Target: Glyoxalase/fosfomycin resistance/dioxygenase domain-containing protein

Target sequence: MERTLMQVYVKGSAEAVELYQKAFNTTLGYNVVHEDGTFYHSELNVYGQIISVAERTDDADSITGNTMQFCLQFSKEETDLLKKAYDILTDNAKILFPLGPCDYTTHLADLIDKFGVRWCLFVG

Starting minibinder: SFYDSLTPTQREDLEFVFDVFEYGLNRAFRRAEREGPAQLEESLERVFRAFRRNMEDWLEQVAEDRRRAQ

This is the structural model for those sequences.
């Protein structure tokens, strides 16, 4: 075992990497670019987990599906970090559960961002 | 040898650099076949620029990995 990472394939990888750096207060790690500036490979360290973003090069529409999401659990002291990530990720997003309380937390959000990546953010 | 000194991850990352270079060259020439050569020089310039940038970043990552291992 050398490592594990989550690979996401998106249309608009250069914009996605910029959005995620801002949303998660991180910087771009190792990456390889295509000649048009999109990413063949990229690595973002999201609170200790590597998320890899790469350009989807086929012509098919993106399909988010209903079986996967990134789930980010923030501590109660980190509620402002959650709110920042939510505000940034909701730009042209499909909001499945707007940020607010539920049965088990004071702050839950569930959304599909503009690139088709699904996020769950909660305090717990 | 130099290659023997690379980790499996470093070797794979280098292969990404060469793969993207080949992919970019193929895309530039396929476009020239479809549309004629008017954009070929500019397309190749972008491919070479990306290759140089990717190779430099790979070399820097290898150097950084070696410093961390000391």

All structures and outcomes here were predicted by computation, and none was measured in an experiment.

## Round 1: binder Val20 and Val47

Given Val20→Thr and Val47→His, binding was predicted to be weaker than for the starting design, which remained the reference. Val20, on helix 1, had rested against the target's Val32 and Tyr40, and Val47, on helix 2, against its Glu35. The variant could not be placed reliably on the target. More polar side chains may have suited these spots poorly, but the two effects could not be separated.

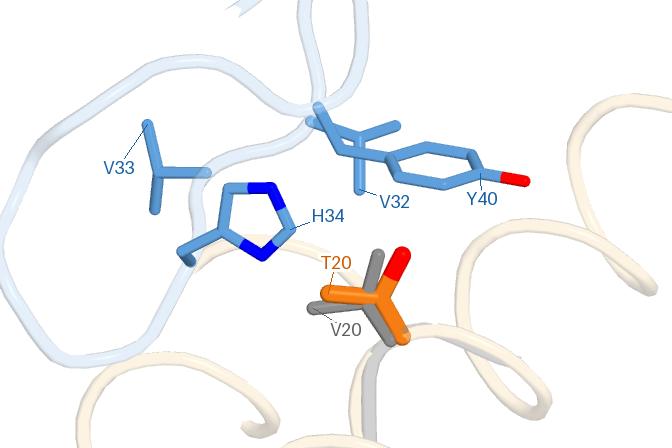
Val20→Thr overlaid on the reference pose, with the old side chain gray, the new one orange, and target Val32, Val33, His34 and Tyr40 blue. The close-ups each come from a single predicted structure, whose polar contacts are dashed; the description keeps to bonds found in a majority of the models.

## Round 2: binder Gly24

With Gly24→Arg, the modelled complex seemed far more loosely bound, and the mutation was dropped. Gly24, on helix 1, had only grazed target Glu35, and the variant had no dependable binding mode. Although a nearby glutamate might seem to invite arginine, there was probably too little room for a long side chain.

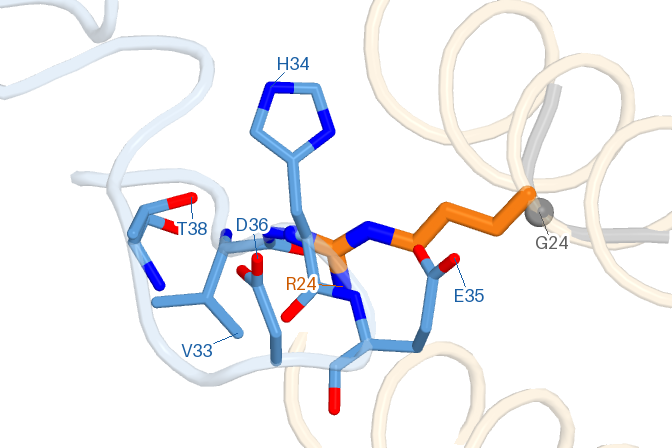
Gly24→Arg overlaid on the reference pose, near target His34, Glu35 and Asp36.

## Round 3: binder Arg53 and Asn54

With Arg53→Tyr and Asn54→Lys, the binder was predicted to hold the target much less firmly, and neither was kept. From helix 2, Arg53 had hydrogen-bonded to target Asn31 and leaned on Val33, while Asn54 had touched target Val32 and hydrogen-bonded to the Val33 backbone. No trustworthy pose emerged. Disrupting these bonds to the target strand was a likely cause, though either mutation could have been responsible.

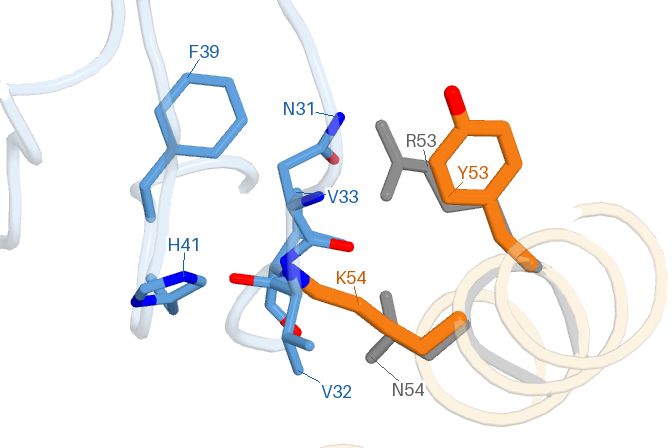
Arg53→Tyr and Asn54→Lys overlaid on the reference pose, beside target Asn31, Val32 and Val33.

## Round 4: binder Val20

Val20→Lys, when placed in the reference, shifted predicted binding sharply for the worse and was discarded. The variant's position on the target was uncertain. Valine had sat against target Val32 and Tyr40, where a long, charged lysine would probably be both crowded and cut off from water.

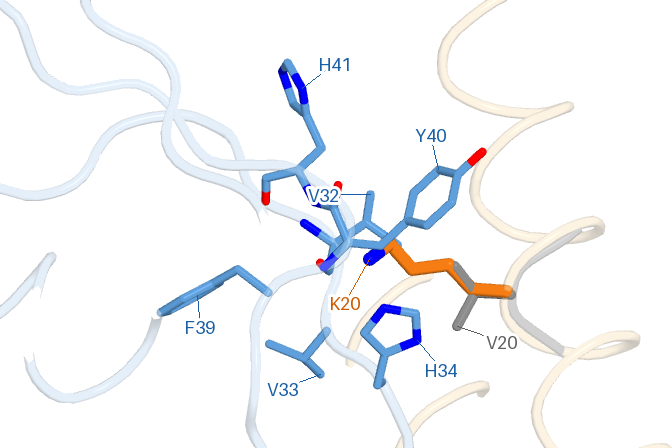
Val20→Lys overlaid on the reference pose, among target Val32, His34, Tyr40 and His41.

## Round 5: binder Glu12

In silico, Glu12→Trp raised the expected affinity, and this variant became the reference. Neither side chain at this helix 1 position touched the target consistently, so direct contacts did not explain the gain. Elsewhere, binder Pro8 came against target Glu2, and binder Asp13 formed a salt bridge with target Arg3 while also nearing the like-charged Glu43. The benefit may have come from a small change in how the helix sat.

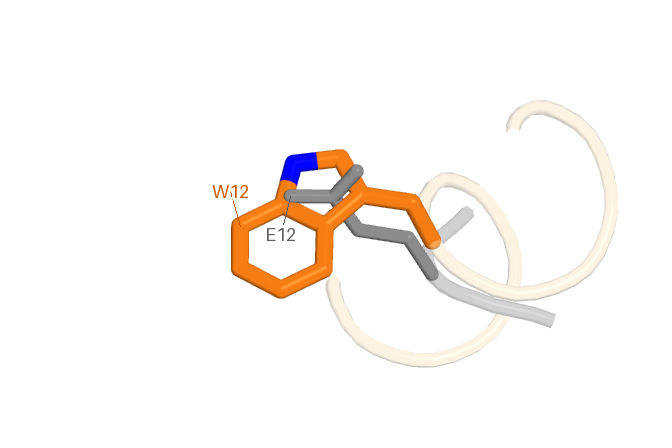
Glu12→Trp, with no target residue near enough to be drawn.

## Round 6: binder Trp58

Given Trp58→Phe, predicted binding was essentially unaltered, so the reference kept tryptophan. Both rings lay against target Tyr30 from helix 2, and binder Thr9 picked up a contact with target Arg3. The smaller ring apparently supplied enough surface for the tyrosine.

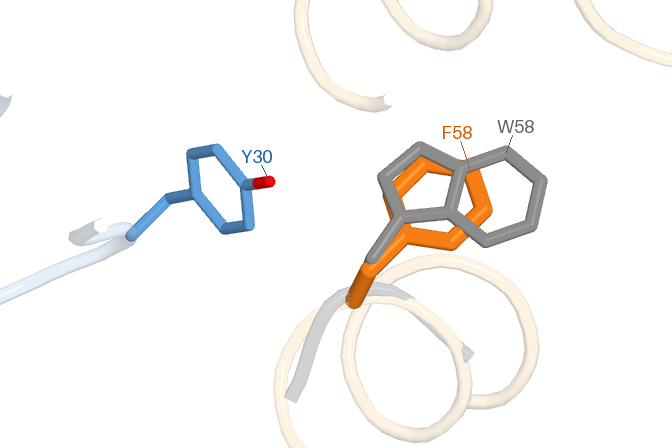
Trp58→Phe beside target Tyr30.

## Round 7: binder Asp13 and Asn54

With Asp13→Gln and Asn54→Asp, the computed complex seemed much more loosely bound, and the pair was set aside. Asp13 had paired with target Arg3, sat near Glu43, and met Tyr30 through packing and a backbone hydrogen bond. Asn54 had bonded to the backbone of target Val33. The variant gave no reliable pose. Aspartate lacks asparagine's hydrogen-bond donor and adds a charge, which could have hurt at position 54, but this round alone could not assign the loss.

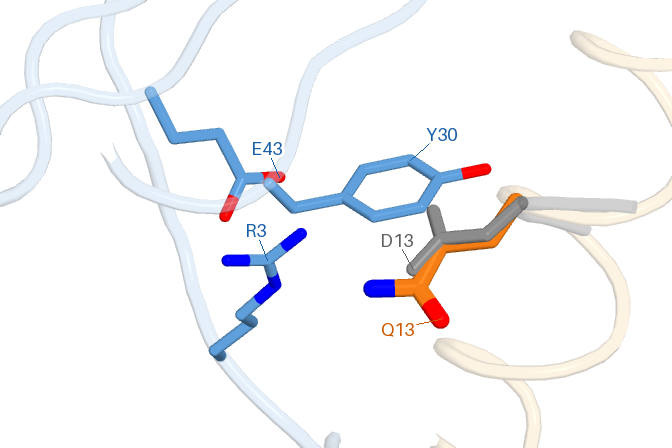
Asp13→Gln with target Arg3, Tyr30 and Glu43.

## Round 8: binder Arg46

With Arg46→Lys, the modelled binder held the target about as firmly, and the reference stood. Both side chains only brushed target Glu35 from helix 2. Exchanging one positive residue for another at so marginal a contact presumably changed little.

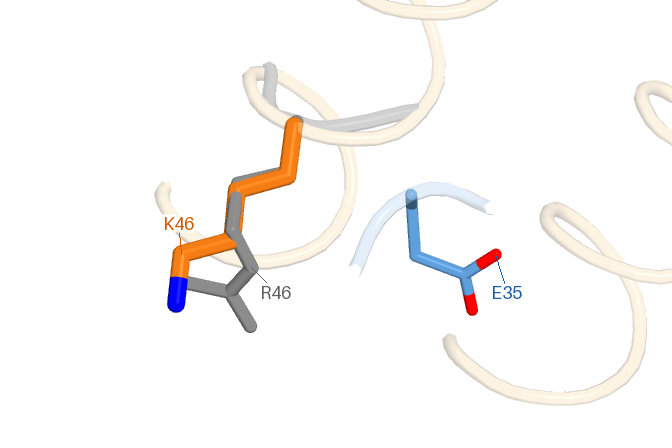
Arg46→Lys near target Glu35.

## Round 9: binder Pro8 and Arg46

Pro8→Asn and Arg46→Lys, when placed in the reference, left predicted binding about where it was and were not adopted. Asn8 touched target Glu2 as proline had, and Lys46 now lay more fully against target Glu35. Both contacts were with target loops and seemed tolerant of these substitutions.

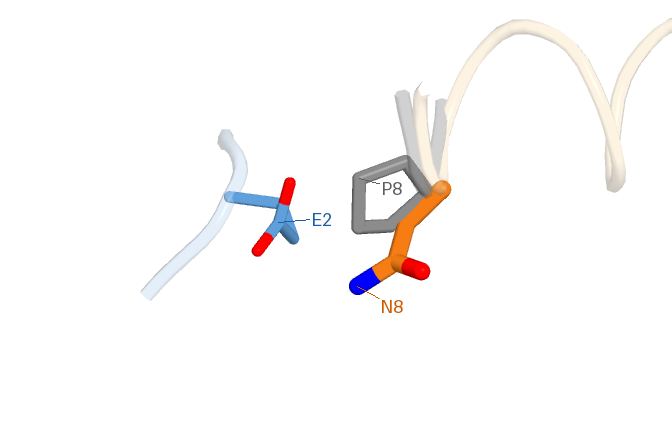
Pro8→Asn next to target Glu2.

## Round 10: binder Val20

In silico, Val20→Phe greatly lowered the expected affinity and was rejected. In the reference, valine was nestled among target Val32, His34 and Tyr40, whereas the variant found no convincing placement. Since hydrophobic phenylalanine fared badly as lysine had, bulk looked like a problem here regardless of charge.

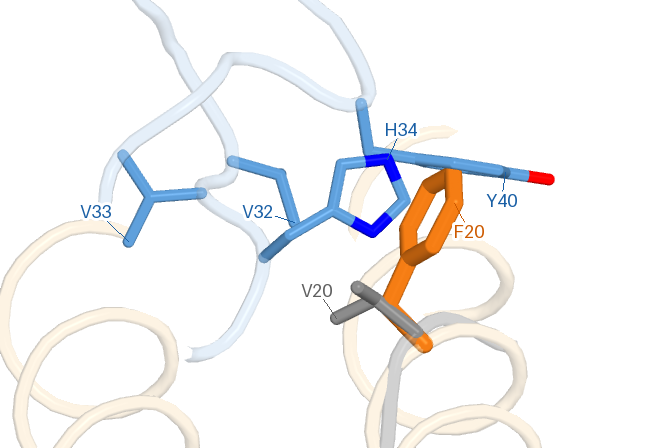
Val20→Phe overlaid on the reference pose, with target Val32, Val33, His34 and Tyr40.

## Round 11: binder Asp13 and Val20

Given Asp13→Gln and Val20→Ala, predicted binding improved, and both joined Trp12 in the reference. Gln13 kept the packing and backbone hydrogen bond with target Tyr30, giving up the salt bridge to Arg3 but also the like-charge encounter with Glu43. Ala20 touched only target Tyr40, no longer Val32 or His34. Binder Trp12 reached target Leu5, and binder Arg27 lost a hydrogen bond to target His34.

Less repulsion, less crowding or both could have helped, as neither mutation was tried alone. Glutamine's presence in an improved design also suggested that Asn54→Asp had caused the loss in round 7.

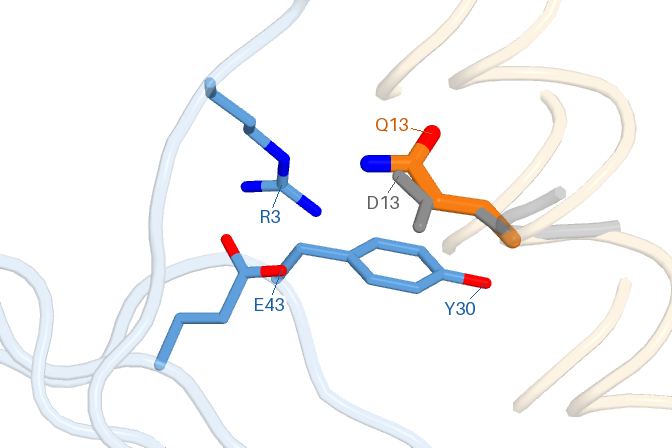
Asp13→Gln among target Arg3, Tyr30 and Glu43.

## Round 12: binder Arg27 and Asn54

With Arg27→His and Asn54→Phe, the predicted complex seemed far more loosely bound, and neither was carried forward. Arg27, on helix 1, had formed salt bridges with Glu35 and Asp36 in a target loop, and Asn54 had bonded to the target's Val33 backbone. The variant could not be positioned with confidence. Histidine is shorter than arginine and mostly neutral, and phenylalanine's ring cannot replace an amide's hydrogen bond, so either change could have been costly.

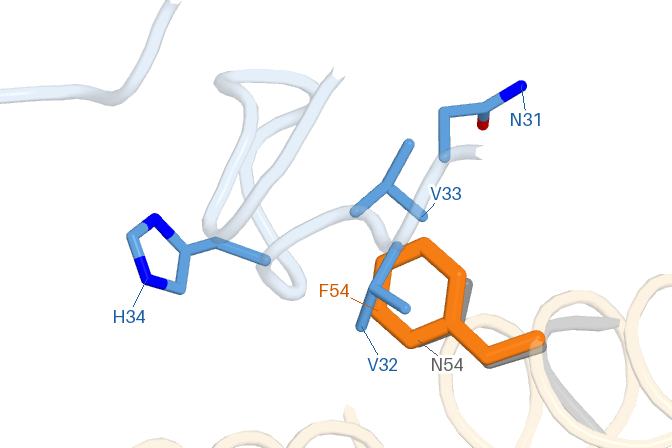
Asn54→Phe overlaid on the reference pose, beside target Asn31, Val32, Val33 and His34.

## Round 13: binder Trp58

With Trp58→Met, the binder was predicted to hold the target about as firmly, and tryptophan stayed. Methionine preserved the contact with target Tyr30. Together with the phenylalanine result, this suggested that a sizeable hydrophobic side chain sufficed, aromatic or not.

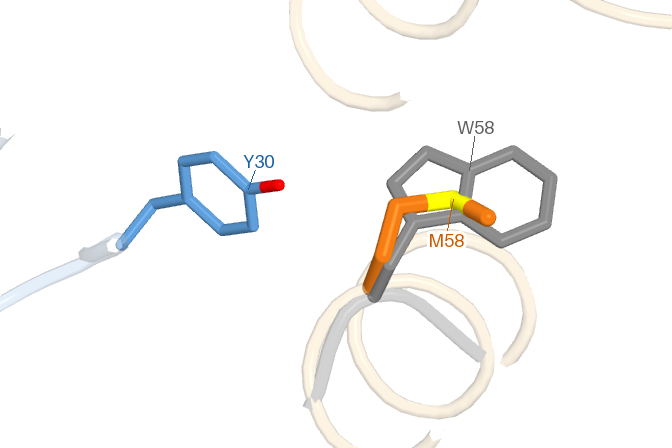
Trp58→Met beside target Tyr30.

## Round 14: binder Leu14

Leu14→Ala, when placed in the reference, left computed binding roughly unchanged and was not retained. Both residues merely skimmed target Tyr30 from helix 1, so the leucine probably added little to the interface. Hydrogen bonds appeared from binder Tyr23 to target Thr57 and from binder Arg27 to target His34, without a clear benefit.

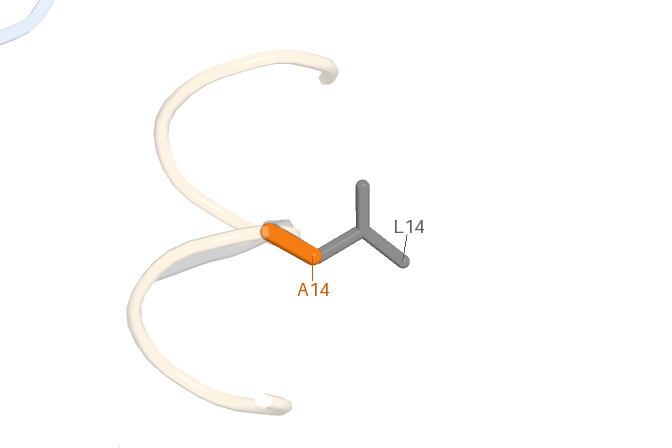
Leu14→Ala, with no target residue close enough to be shown.

## Round 15: binder Phe16

In silico, Phe16→Gln made little difference to the expected affinity, and the reference stood. Phenylalanine, on helix 1, had covered target Val32, Tyr40 and His41. Glutamine lost Val32, kept the other contacts and hydrogen-bonded to His41. That bond may have offset losses elsewhere: binder Trp12 left target Leu5, and target Tyr30 lost both its backbone hydrogen bond with binder Gln13 and its contact with binder Trp58.

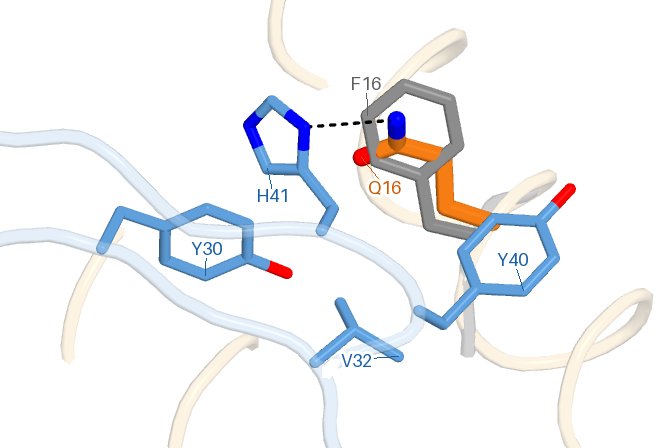
Phe16→Gln with target Tyr30, Val32, Tyr40 and His41.

## Round 16: binder Phe16

Given Phe16→Ile, binding was predicted to improve, and the variant became the reference. Isoleucine met target Val32, Tyr40 and His41, just as phenylalanine had. Binder Tyr23 gained a hydrogen bond to target Thr57, while binder Trp12 left target Leu5. The Thr57 bond had also appeared in round 14 without benefit, so the contacts did not fully explain the gain. The compact, branched side chain may have fitted the target's strands better.

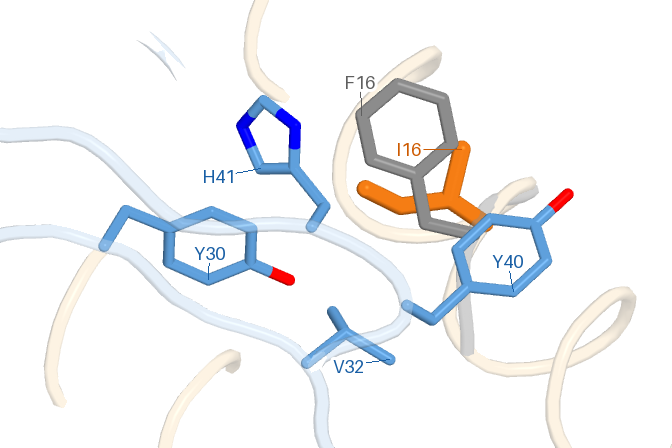
Phe16→Ile with target Tyr30, Val32, Tyr40 and His41.

## The resulting design

The best design carried Glu12→Trp, Asp13→Gln, Phe16→Ile and Val20→Ala. Its predicted binding was far better than the start's, and its interface was modelled with confidence.

Final sequence: SFYDSLTPTQRWQLEIVFDAFEYGLNRAFRRAEREGPAQLEESLERVFRAFRRNMEDWLEQVAEDRRRAQ

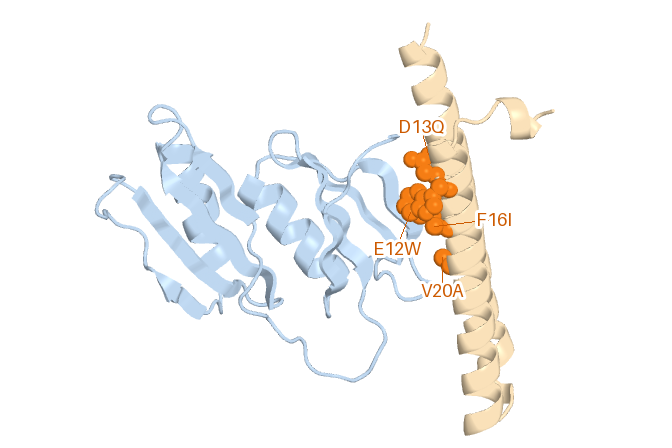
The whole final complex, with the target pale blue, the binder pale orange and the side chains that differ from the start as orange spheres.

## What the predictions favored

The favored binder laid both helices across the target's strand residues Tyr30 to Val33, Tyr40 and His41, and the adjoining acidic loop. On helix 1, the predictions preferred a compact hydrophobic residue at 16, where isoleucine beat phenylalanine and glutamine. They favored small Ala20 against target Tyr40 together with neutral Gln13 against target Tyr30, a benefit seen only as a pair. Tryptophan was preferred to glutamate at 12, although its contacts varied, ending on target His41. Binder Asp19 also touched target Tyr40, binder Tyr23 met target His34 and Thr57, and binder Arg27 supplied a positive charge for target Glu35 and Asp36.

On helix 2, the favored designs kept Arg53 and Asn54, hydrogen-bonded to target Asn31 and the Val33 backbone respectively. Binder Arg46, Val47 and Ala50 lay against target Glu35, and binder Trp58 and Gln61 against target Tyr30. Binder positions 8, 14, 46 and 58 tolerated the substitutions tried.

The predictions argued most directly against large side chains at binder positions 20 and 24. They also disfavored every variant that replaced Asn54, though always alongside another mutation, so the cautious choice was to preserve that amide along with Arg27 and Arg53.